# Nanobody changes against an HK97 gp10 family phage protein

This site on an HK97 gp10 family phage protein from Hyphomicrobiales poses a problem of polar chemistry. Its helices and strands mix many charged side chains with a few hydrophobic ones, so a binder must compensate for the water it displaces. All structures and binding effects described here were predicted by computation, and none was measured.

Target sequence: MSHLKALKLTSAVPFRASVDPVQRSREKMIAALSEQKQMAEAKIAGQAFTPTHIVRKKNAEGVRVEVEAPKRVRQGWFIDGNGKVFFAIRYAGKAIEFAKDKNAIEAGELSALPKIIDTLIEAVRAGELDAQLTAAAVERGKMLRRAG

Starting nanobody: EVQLVESGGGLVQPGGSLRLSCAASGVTFDSYYTGWFRQAPGKGREFVATHEDFYGFERTNYADSVKGRFTISRDNAGNSVYLQMNSLRAEDTAVYYCLFKPGGSFYGYSGQSYWGQGTQVTVSS

Folding the sequences together gives this model.
């Protein structure tokens, strides 16, 4: 923790076209983890979870608009035959390995998920998953580059 | 439980001004996508103005039809959002709805949405 004192801490606004790919990957993962937290919290409270996303597009008249649209959120946690809860998360179509050969976090019960997810968000901010995020993003980029 | 209460609507003459307010309760987040949408009679709900706050980074967007006339703002605590509407026109007549989405980012604004009940704005001579 004392390492932060050696750093020039600041507030900055990323530009879409000039954003550091690592920072972009972190922000996308944090957003995905936030969705999982909201889903878990809704499940714990017995409430509906109806996620949407904001789409920026041109309408039929060619005008730029922002539209709310439904989003499918893949549930990250799963439950084994004994009722024990585990959490996993995907990025760029790949399951994240939190450590070598460790693709899941043992939560035990559903009520533990929000705090586990908060810890994961902090780990992402600290760069602890950068290698996994970068590797997944590079593989996605290779699969999408066909003509260029 | 998140609750949104809109206020400030009413009847005004063309060229007049109104200030809409949206008070949120039951929510405190490090980041939001928030803003105003409107629905005119017989039309779908359309984007008016949005404000994004992601860990202190801010971005504001306006529909072309209101740019220069409308200003979105928030209080420092993030519990209220405002829409100052100047130089109002008949085509601004609509029910105005406040939206809050927690947990958004500059790269994606997804998750649960919370909508207000709407406040009527009527611009008529």
């Amino acid at each position: 923790m004392s390492h932060l004192k050696a750093l020039k801490l600041t507030s900055a606004v990323p530009f879409r076209a000039s954003v550091d790919p690592v920072q972009r990957s972190r922000e996308k993962m944090i957003a995905a983890l936030s969705e999982q937290k909201q889903m878990a919290e809704a499940k714990i409270a017995g409430q509906a979870f109806t996620p949407t996303h904001i789409v920026r597009k041109k309408n039929a008249e060619g005008v730029r608009v922002e539209v709310e649209a439904p989003k499918r959120v893949r549930q990250g946690w799963f439950i084994d035959g004994n009722g024990k809860v585990f959490f996993a998360i995907r990025y760029a179509g790949k399951a994240i390995e939190f450590a070598k050969d460790k693709n899941a976090i043992e939560a035990g019960e559903l009520s533990a998920l929000p705090k586990i997810i908060d810890t994961l968000i902090e780990a992402v901010r600290a760069g602890e998953l950068d290698a996994q995020l970068t590797a997944a993003a590079v593989e996605r980029g290779k699969m999408l580059r066909r003509a260029g | 439980e998140v609750q949104l209460v809109e206020s400030g609507g009413g009847l005004v003459q063309p060229g007049g001004s109104l200030r809409l307010s949206c008070a949120a309760s039951g929510v405190t987040f490090d980041s939001y996508y928030t803003g105003w949408f409107r629905q005119a009679p017989g039309k779908g709900r359309e984007f008016v103005a949005t404000h994004e706050d992601f860990y202190g980074f801010e971005r504001t967007n306006y529909a072309d039809s209101v740019k220069g006339r409308f200003t979105i703002s928030r209080d420092n605590a993030g519990n209220s959002v405002y829409l100052q509407m100047n130089s109002l026109r008949a085509e601004d007549t609509a029910v105005y709805y406040c939206l809050f989405k927690p947990g958004g980012s500059f790269y994606g604004y997804s998750g649960q949405s919370y909508w207000g009940q709407g406040t009527q704005v009527t611009v008529s001579s």

Numbering runs sequentially along each chain, without an antibody scheme. Residues belong to the nanobody unless marked as the target's.

At the start, CDR3 paired its backbone with target T52 and I54, while Y33, T50 and N61 hydrogen-bonded to target E66. F54, Y55 and Y107 lay against the target's helices. Each mutant was compared with the parent sequence, the best design up to that point.

## Y33I and S105E

Y33I with S105E was predicted to impair binding. Y33 had rested on target I54 and hydrogen-bonded to target E66, which isoleucine's side chain cannot do. S105 had grazed target E27, a possible source of repulsion for glutamate. The mutant could not be placed reliably, so both explanations remained inferences.

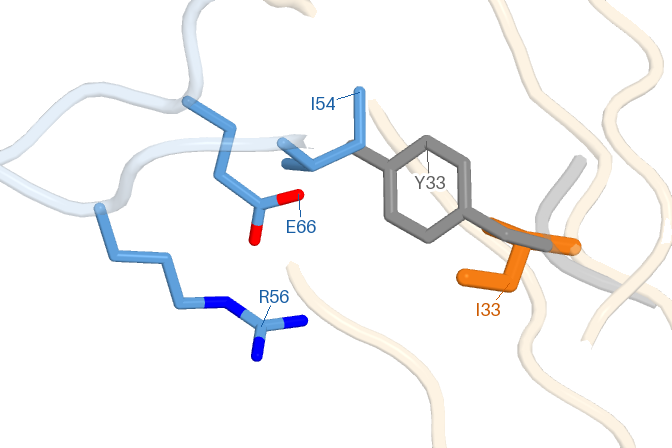
Y33I overlaid on the parent pose, with the old side chain gray, the new one orange and target I54, R56 and E66 blue. Dashes in these pictures mark polar contacts in a single prediction; the description keeps to bonds found in a majority of the models.

## Y109F and S113T

The Y109F, S113T mutant scored below the parent sequence. Y109 had paired its backbone with target I54, and S113 had hydrogen-bonded to target T52 and E68. The changes removed a hydroxyl and added a methyl, respectively, but no dependable pose emerged to show which mattered.

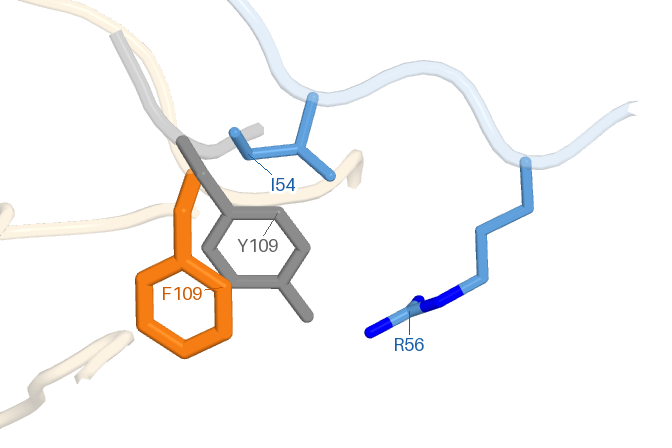
Y109F beside target I54 and R56.

## Y33L, F54W and G111A

Computed binding went down sharply with Y33L, F54W and G111A. Leucine lacked the hydroxyl that had bonded to target E66. The other changes added bulk where F54 had met target E27 and G111 had paired with target T52. The new arrangement was uncertain.

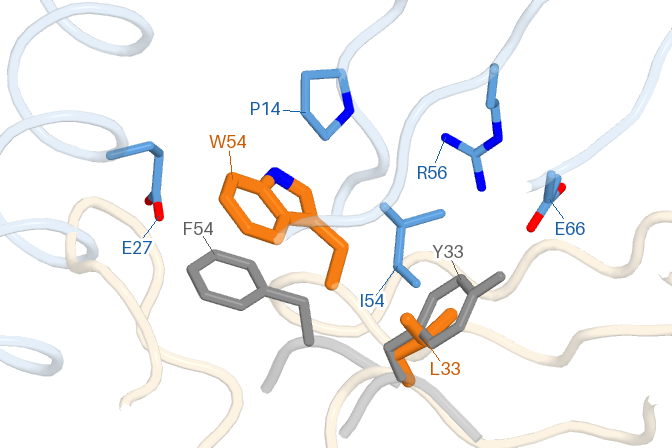
F54W and Y33L overlaid on the parent pose, with target E27, I54 and E66.

## P102I and Y107L

P102I with Y107L came out far behind in the prediction. P102 had only brushed target Q38, whereas Y107 had lain against target R24 and K28. An aromatic ring may suit those long cationic side chains, and proline may brace the loop, but no trustworthy pose tested either idea.

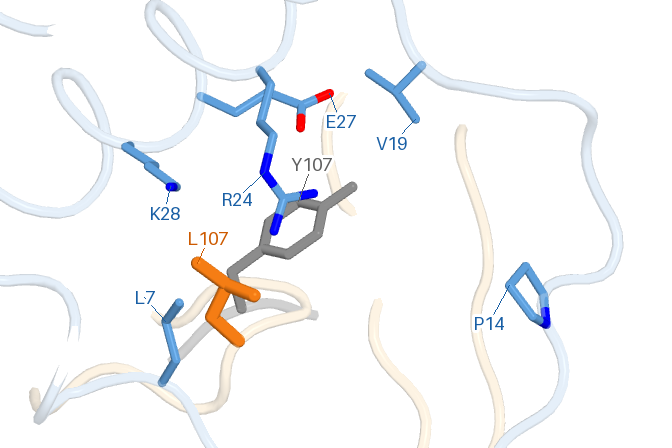
Y107L among target V19, R24, E27 and K28.

## F57R and S105G

With F57R and S105G, the modelled interaction got much stronger. F57 had lacked a steady partner, but R57 formed a salt bridge with target E27, which residue 105 still only grazed. F54 gained contact with target I30 and S110 with target E35, although D30 now sat near the like-charged target E122. The salt bridge was a plausible cause, but neither change was tested alone. This mutant became the parent sequence.

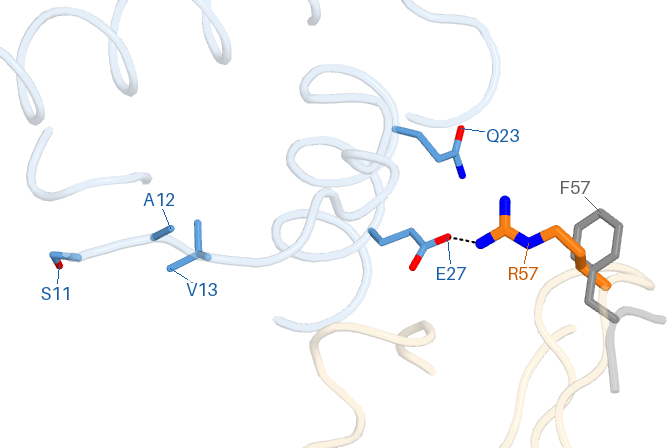
F57R near target Q23 and E27.

## G103D and Q112F

G103D with Q112F scored far below the new parent sequence. G103 had skimmed target S34, and D103 gained a hydrogen bond to target Q38. F112 lay against target Q38 and F49 but lost glutamine's hydrogen bonds to target T50, perhaps the greater cost. Contacts with target I30 and R125 were also lost.

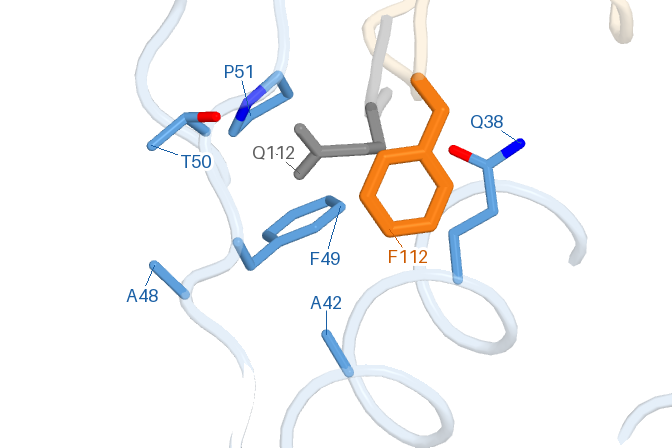
Q112F beside target Q38, F49 and T50.

## Y55W, S110Q and Q112W

Together, Y55W, S110Q and Q112W were predicted to impair binding severely. Y55 had leaned on target R125, while S110 had hydrogen-bonded to target E35 and K71, and Q112 to target T50. Larger side chains may have disrupted this network, though their placement was unresolved.

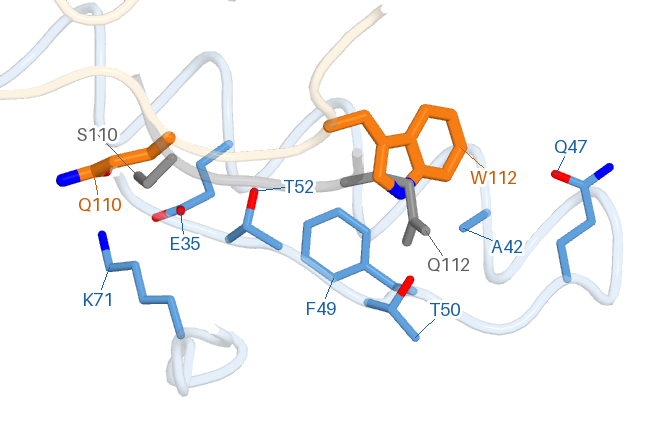
Q112W and S110Q with target E35, F49, T50 and K71.

## G111A and Q112L

The modelled interaction got much weaker with G111A and Q112L. A111 kept the backbone bond to target T52 and added contact with target E35 and P51, but S110 lost its hold on target E35. L112 touched target Q38 and F49 without bonding to target T50. Extra nonpolar contact apparently could not replace the hydrogen bonds.

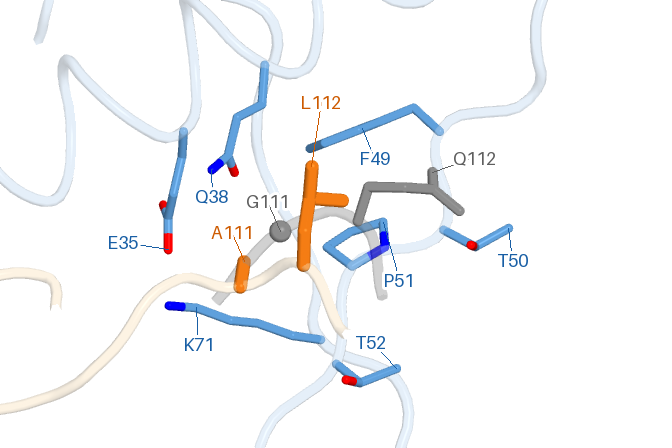
G111A and Q112L with target E35, Q38, F49, T50 and P51.

## Y55P, G103H and G104F

The mutant carrying Y55P, G103H and G104F finished far behind in the prediction. Y55 had contacted target R125, and the glycines had skimmed the helix around target S34. None of the replacements found a steady partner, and F54 left target E27 and I30, suggesting a poorer fit against the helices.

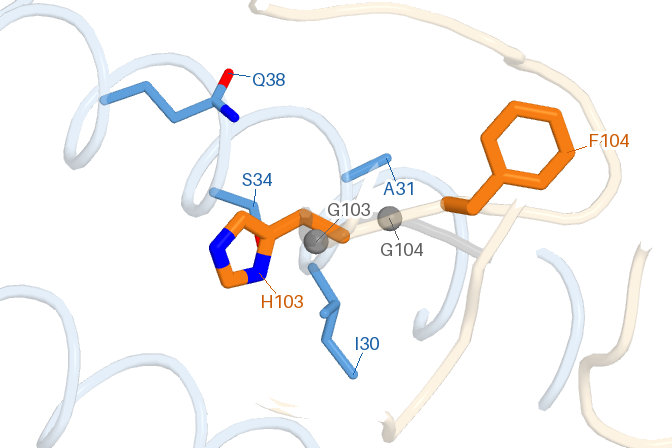
G104F and G103H near target I30, A31, S34 and Q38.

## L99K, K101I and G111L

L99K, K101I and G111L sent computed binding steeply down. L99 had made only glancing contact, but K101 and G111 had both hydrogen-bonded to target T52. Losing the amine at 101 or crowding position 111 could have been responsible; no reliable pose distinguished these possibilities.

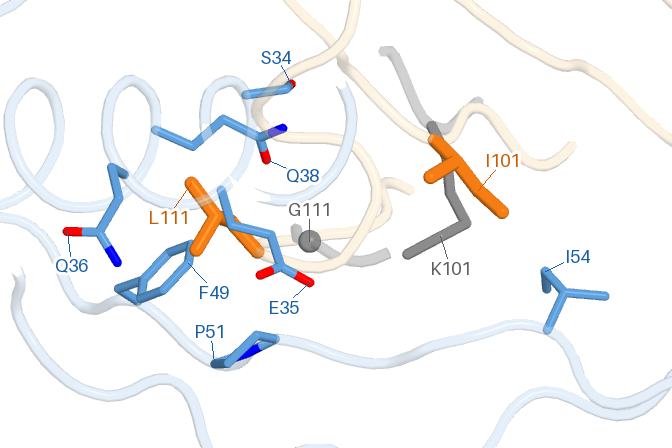
G111L and K101I overlaid on the parent pose, with target E35, P51 and I54.

## Y109L and S113I

Y109L with S113I was predicted to impair binding greatly. Y109 had lightly touched the strand around target I54, whereas L109 met target A31 and E35 in a shifted pose. I113 touched target E68 but lacked serine's hydrogen bonds to it and to target T52. G105 and F106 gained strand contacts, apparently too little compensation, and E52 lost its salt bridge to target R56.

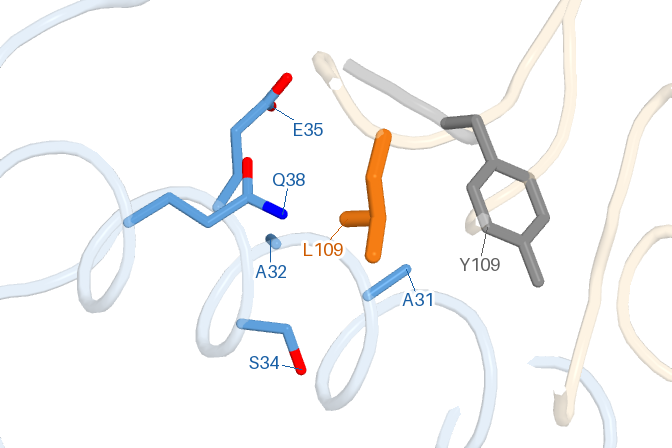
Y109L beside target A31 and E35.

## T50N, F106N and Y107V

The combination of T50N, F106N and Y107V scored far below the parent sequence. Nanobody T50 had hydrogen-bonded to target E66, and the F106 backbone to target E27. Y107 had spanned target V19, R24, E27 and K28, probably too broad a patch for valine, although the mutant's pose was uncertain.

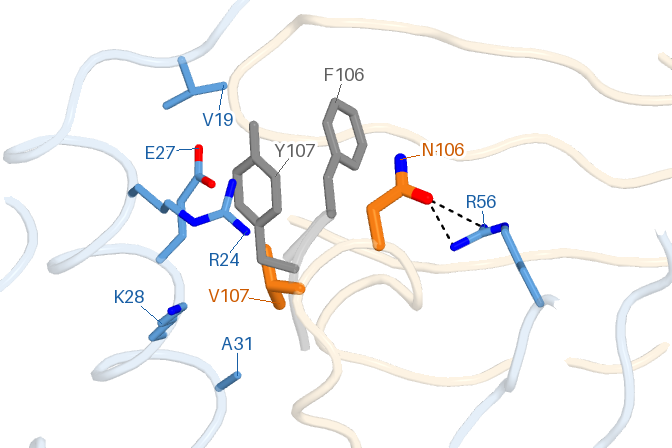
Y107V and F106N with target V19, R24, E27 and K28.

## F54L, S110A and G111E

After F54L, S110A and G111E, the modelled interaction was much weaker. F54 had covered target E27 and I30, and the S110 hydroxyl had bonded to target E35 and K71. Ring and hydroxyl were now gone, and glutamate brought charge where G111 had paired with target T52. No convincing pose separated these effects.

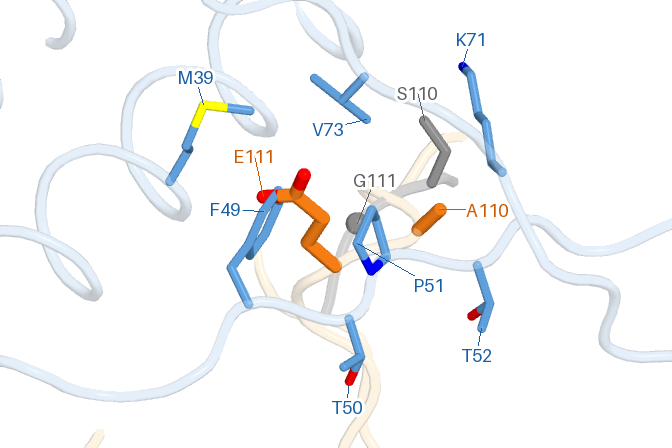
S110A and G111E overlaid on the parent pose, with target P51, T52 and K71.

## R57Y, G108S and G111I

Computed binding fell a long way with R57Y, G108S and G111I. Y57 traded the salt bridge to target E27 for simple contact and a hydrogen bond to target Q23. Residue 108 still made only light contacts. I111 met target F49 and P51 but lost the backbone bond to target T52. The pose shifted and E52 parted from target R56, so lost polar pairings probably outweighed the gains.

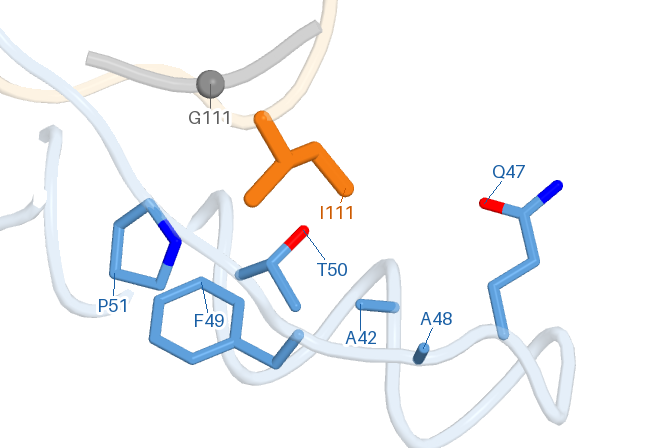
G111I near target F49 and P51, with the parent overlaid on the new pose.

## F54A, R57K and F106Y

F54A, R57K and F106Y left this mutant far behind in the prediction. A54 lost the ring's contacts with target E27 and I30, K57 did not keep the salt bridge, and Y106 lost the backbone bond to target E27. Positive charge at 57 seemed insufficient, at least alongside these other changes.

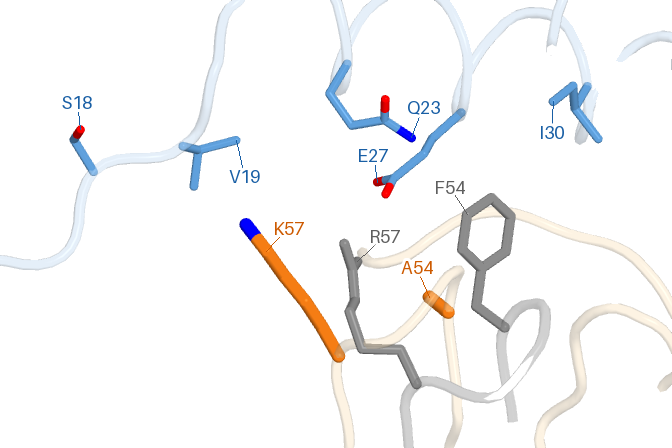
F54A and R57K with target Q23, E27 and I30.

## R57S and S113P

R57S with S113P scored far below the parent sequence. Serine could not reproduce the salt bridge to target E27, and proline had no hydroxyl for target T52 and E68. Either loss could have mattered, but the complex was too uncertain to interpret.

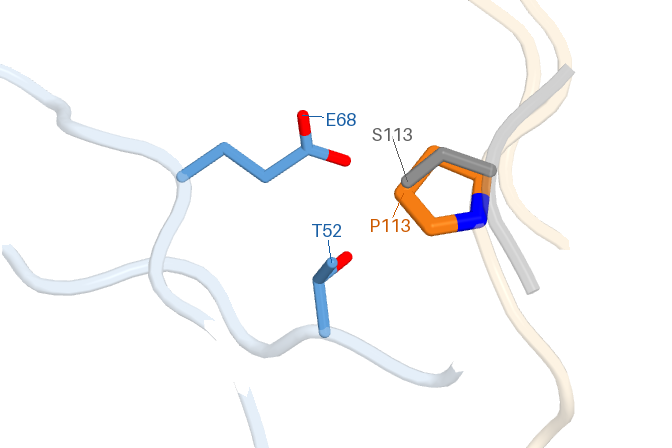
S113P overlaid on the parent pose, beside target T52 and E68.

## Y33F and R57N

Y33F and R57N made the modelled interaction much weaker. They removed the hydroxyl that had bonded to target E66 and the charge that had paired with target E27. Keeping a ring at 33 did not secure a well-defined pose in this combination.

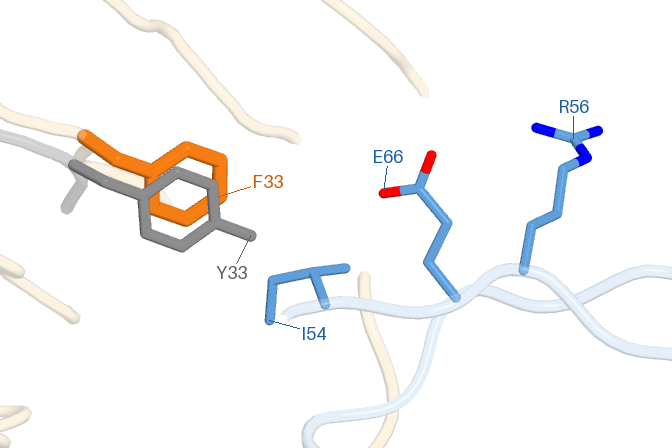
Y33F beside target I54, R56 and E66.

## D30S, S31T and Y109F

Together, D30S, S31T and Y109F were predicted to improve binding. S30 removed the negative charge near target E122, and residue 31 had no steady partner before or after. F109 formed a backbone hydrogen bond with target I54, which Y109 had only brushed in the parent sequence. Reduced repulsion or better strand pairing may have helped, and all three changes were kept.

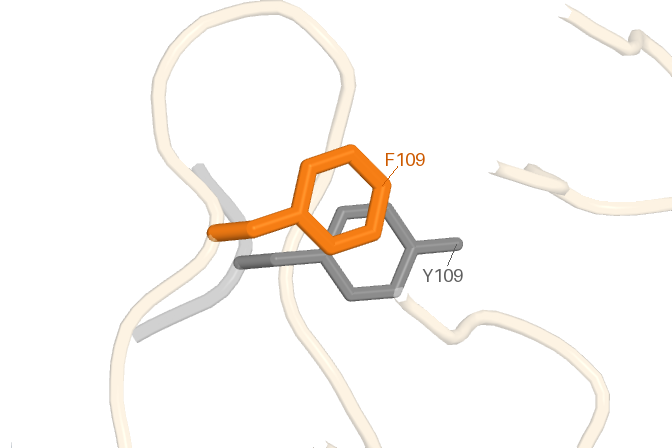
Y109F, with no target residue close enough to be drawn.

## The resulting design

The best design carried D30S, S31T, F57R, S105G and Y109F, and scored far above the starting nanobody.

Final sequence: EVQLVESGGGLVQPGGSLRLSCAASGVTFSTYYTGWFRQAPGKGREFVATHEDFYGRERTNYADSVKGRFTISRDNAGNSVYLQMNSLRAEDTAVYYCLFKPGGGFYGFSGQSYWGQGTQVTVSS

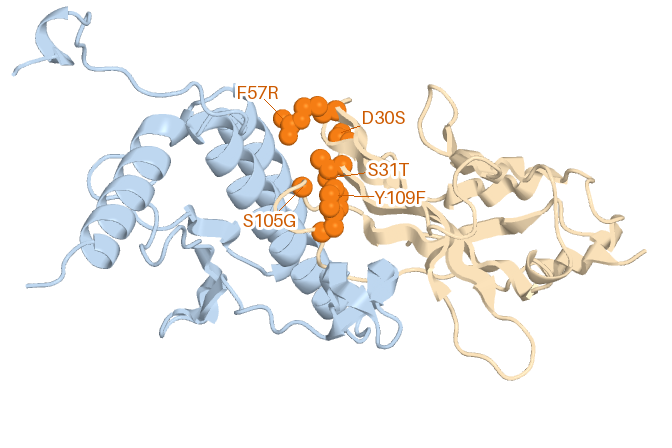
The whole final complex, with the target pale blue, the nanobody pale orange and side chains that differ from the start as orange spheres.

## What this target wants from a binder

Along the target's strands, the predictions favored backbone pairing supported by polar side chains. F109 and G111 paired with target I54 and T52. Serine at 110 bonded to target E35 and K71, and serine at 113 to target T52 and E68. K101 reached target T52, Q112 reached target T50, and Y33, nanobody T50 and N61 supplied hydrogen bonds to target E66.

On the helices, the predictions favored arginine at 57 opposite target E27, with aromatic rings at 54, 55 and 107 lying against target I30 and long charged side chains. The best design also had glycine at 105 and a neutral residue at 30, avoiding a like charge near target E122.

Mutants that enlarged G111, replaced S110, Q112 or S113, removed the Y33 hydroxyl or gave up R57 all came out behind, even where they gained nonpolar contact. Because every mutant combined changes, these preferences remain inferences, but the predictions consistently disfavored trading this site's polar pairings for hydrophobic bulk.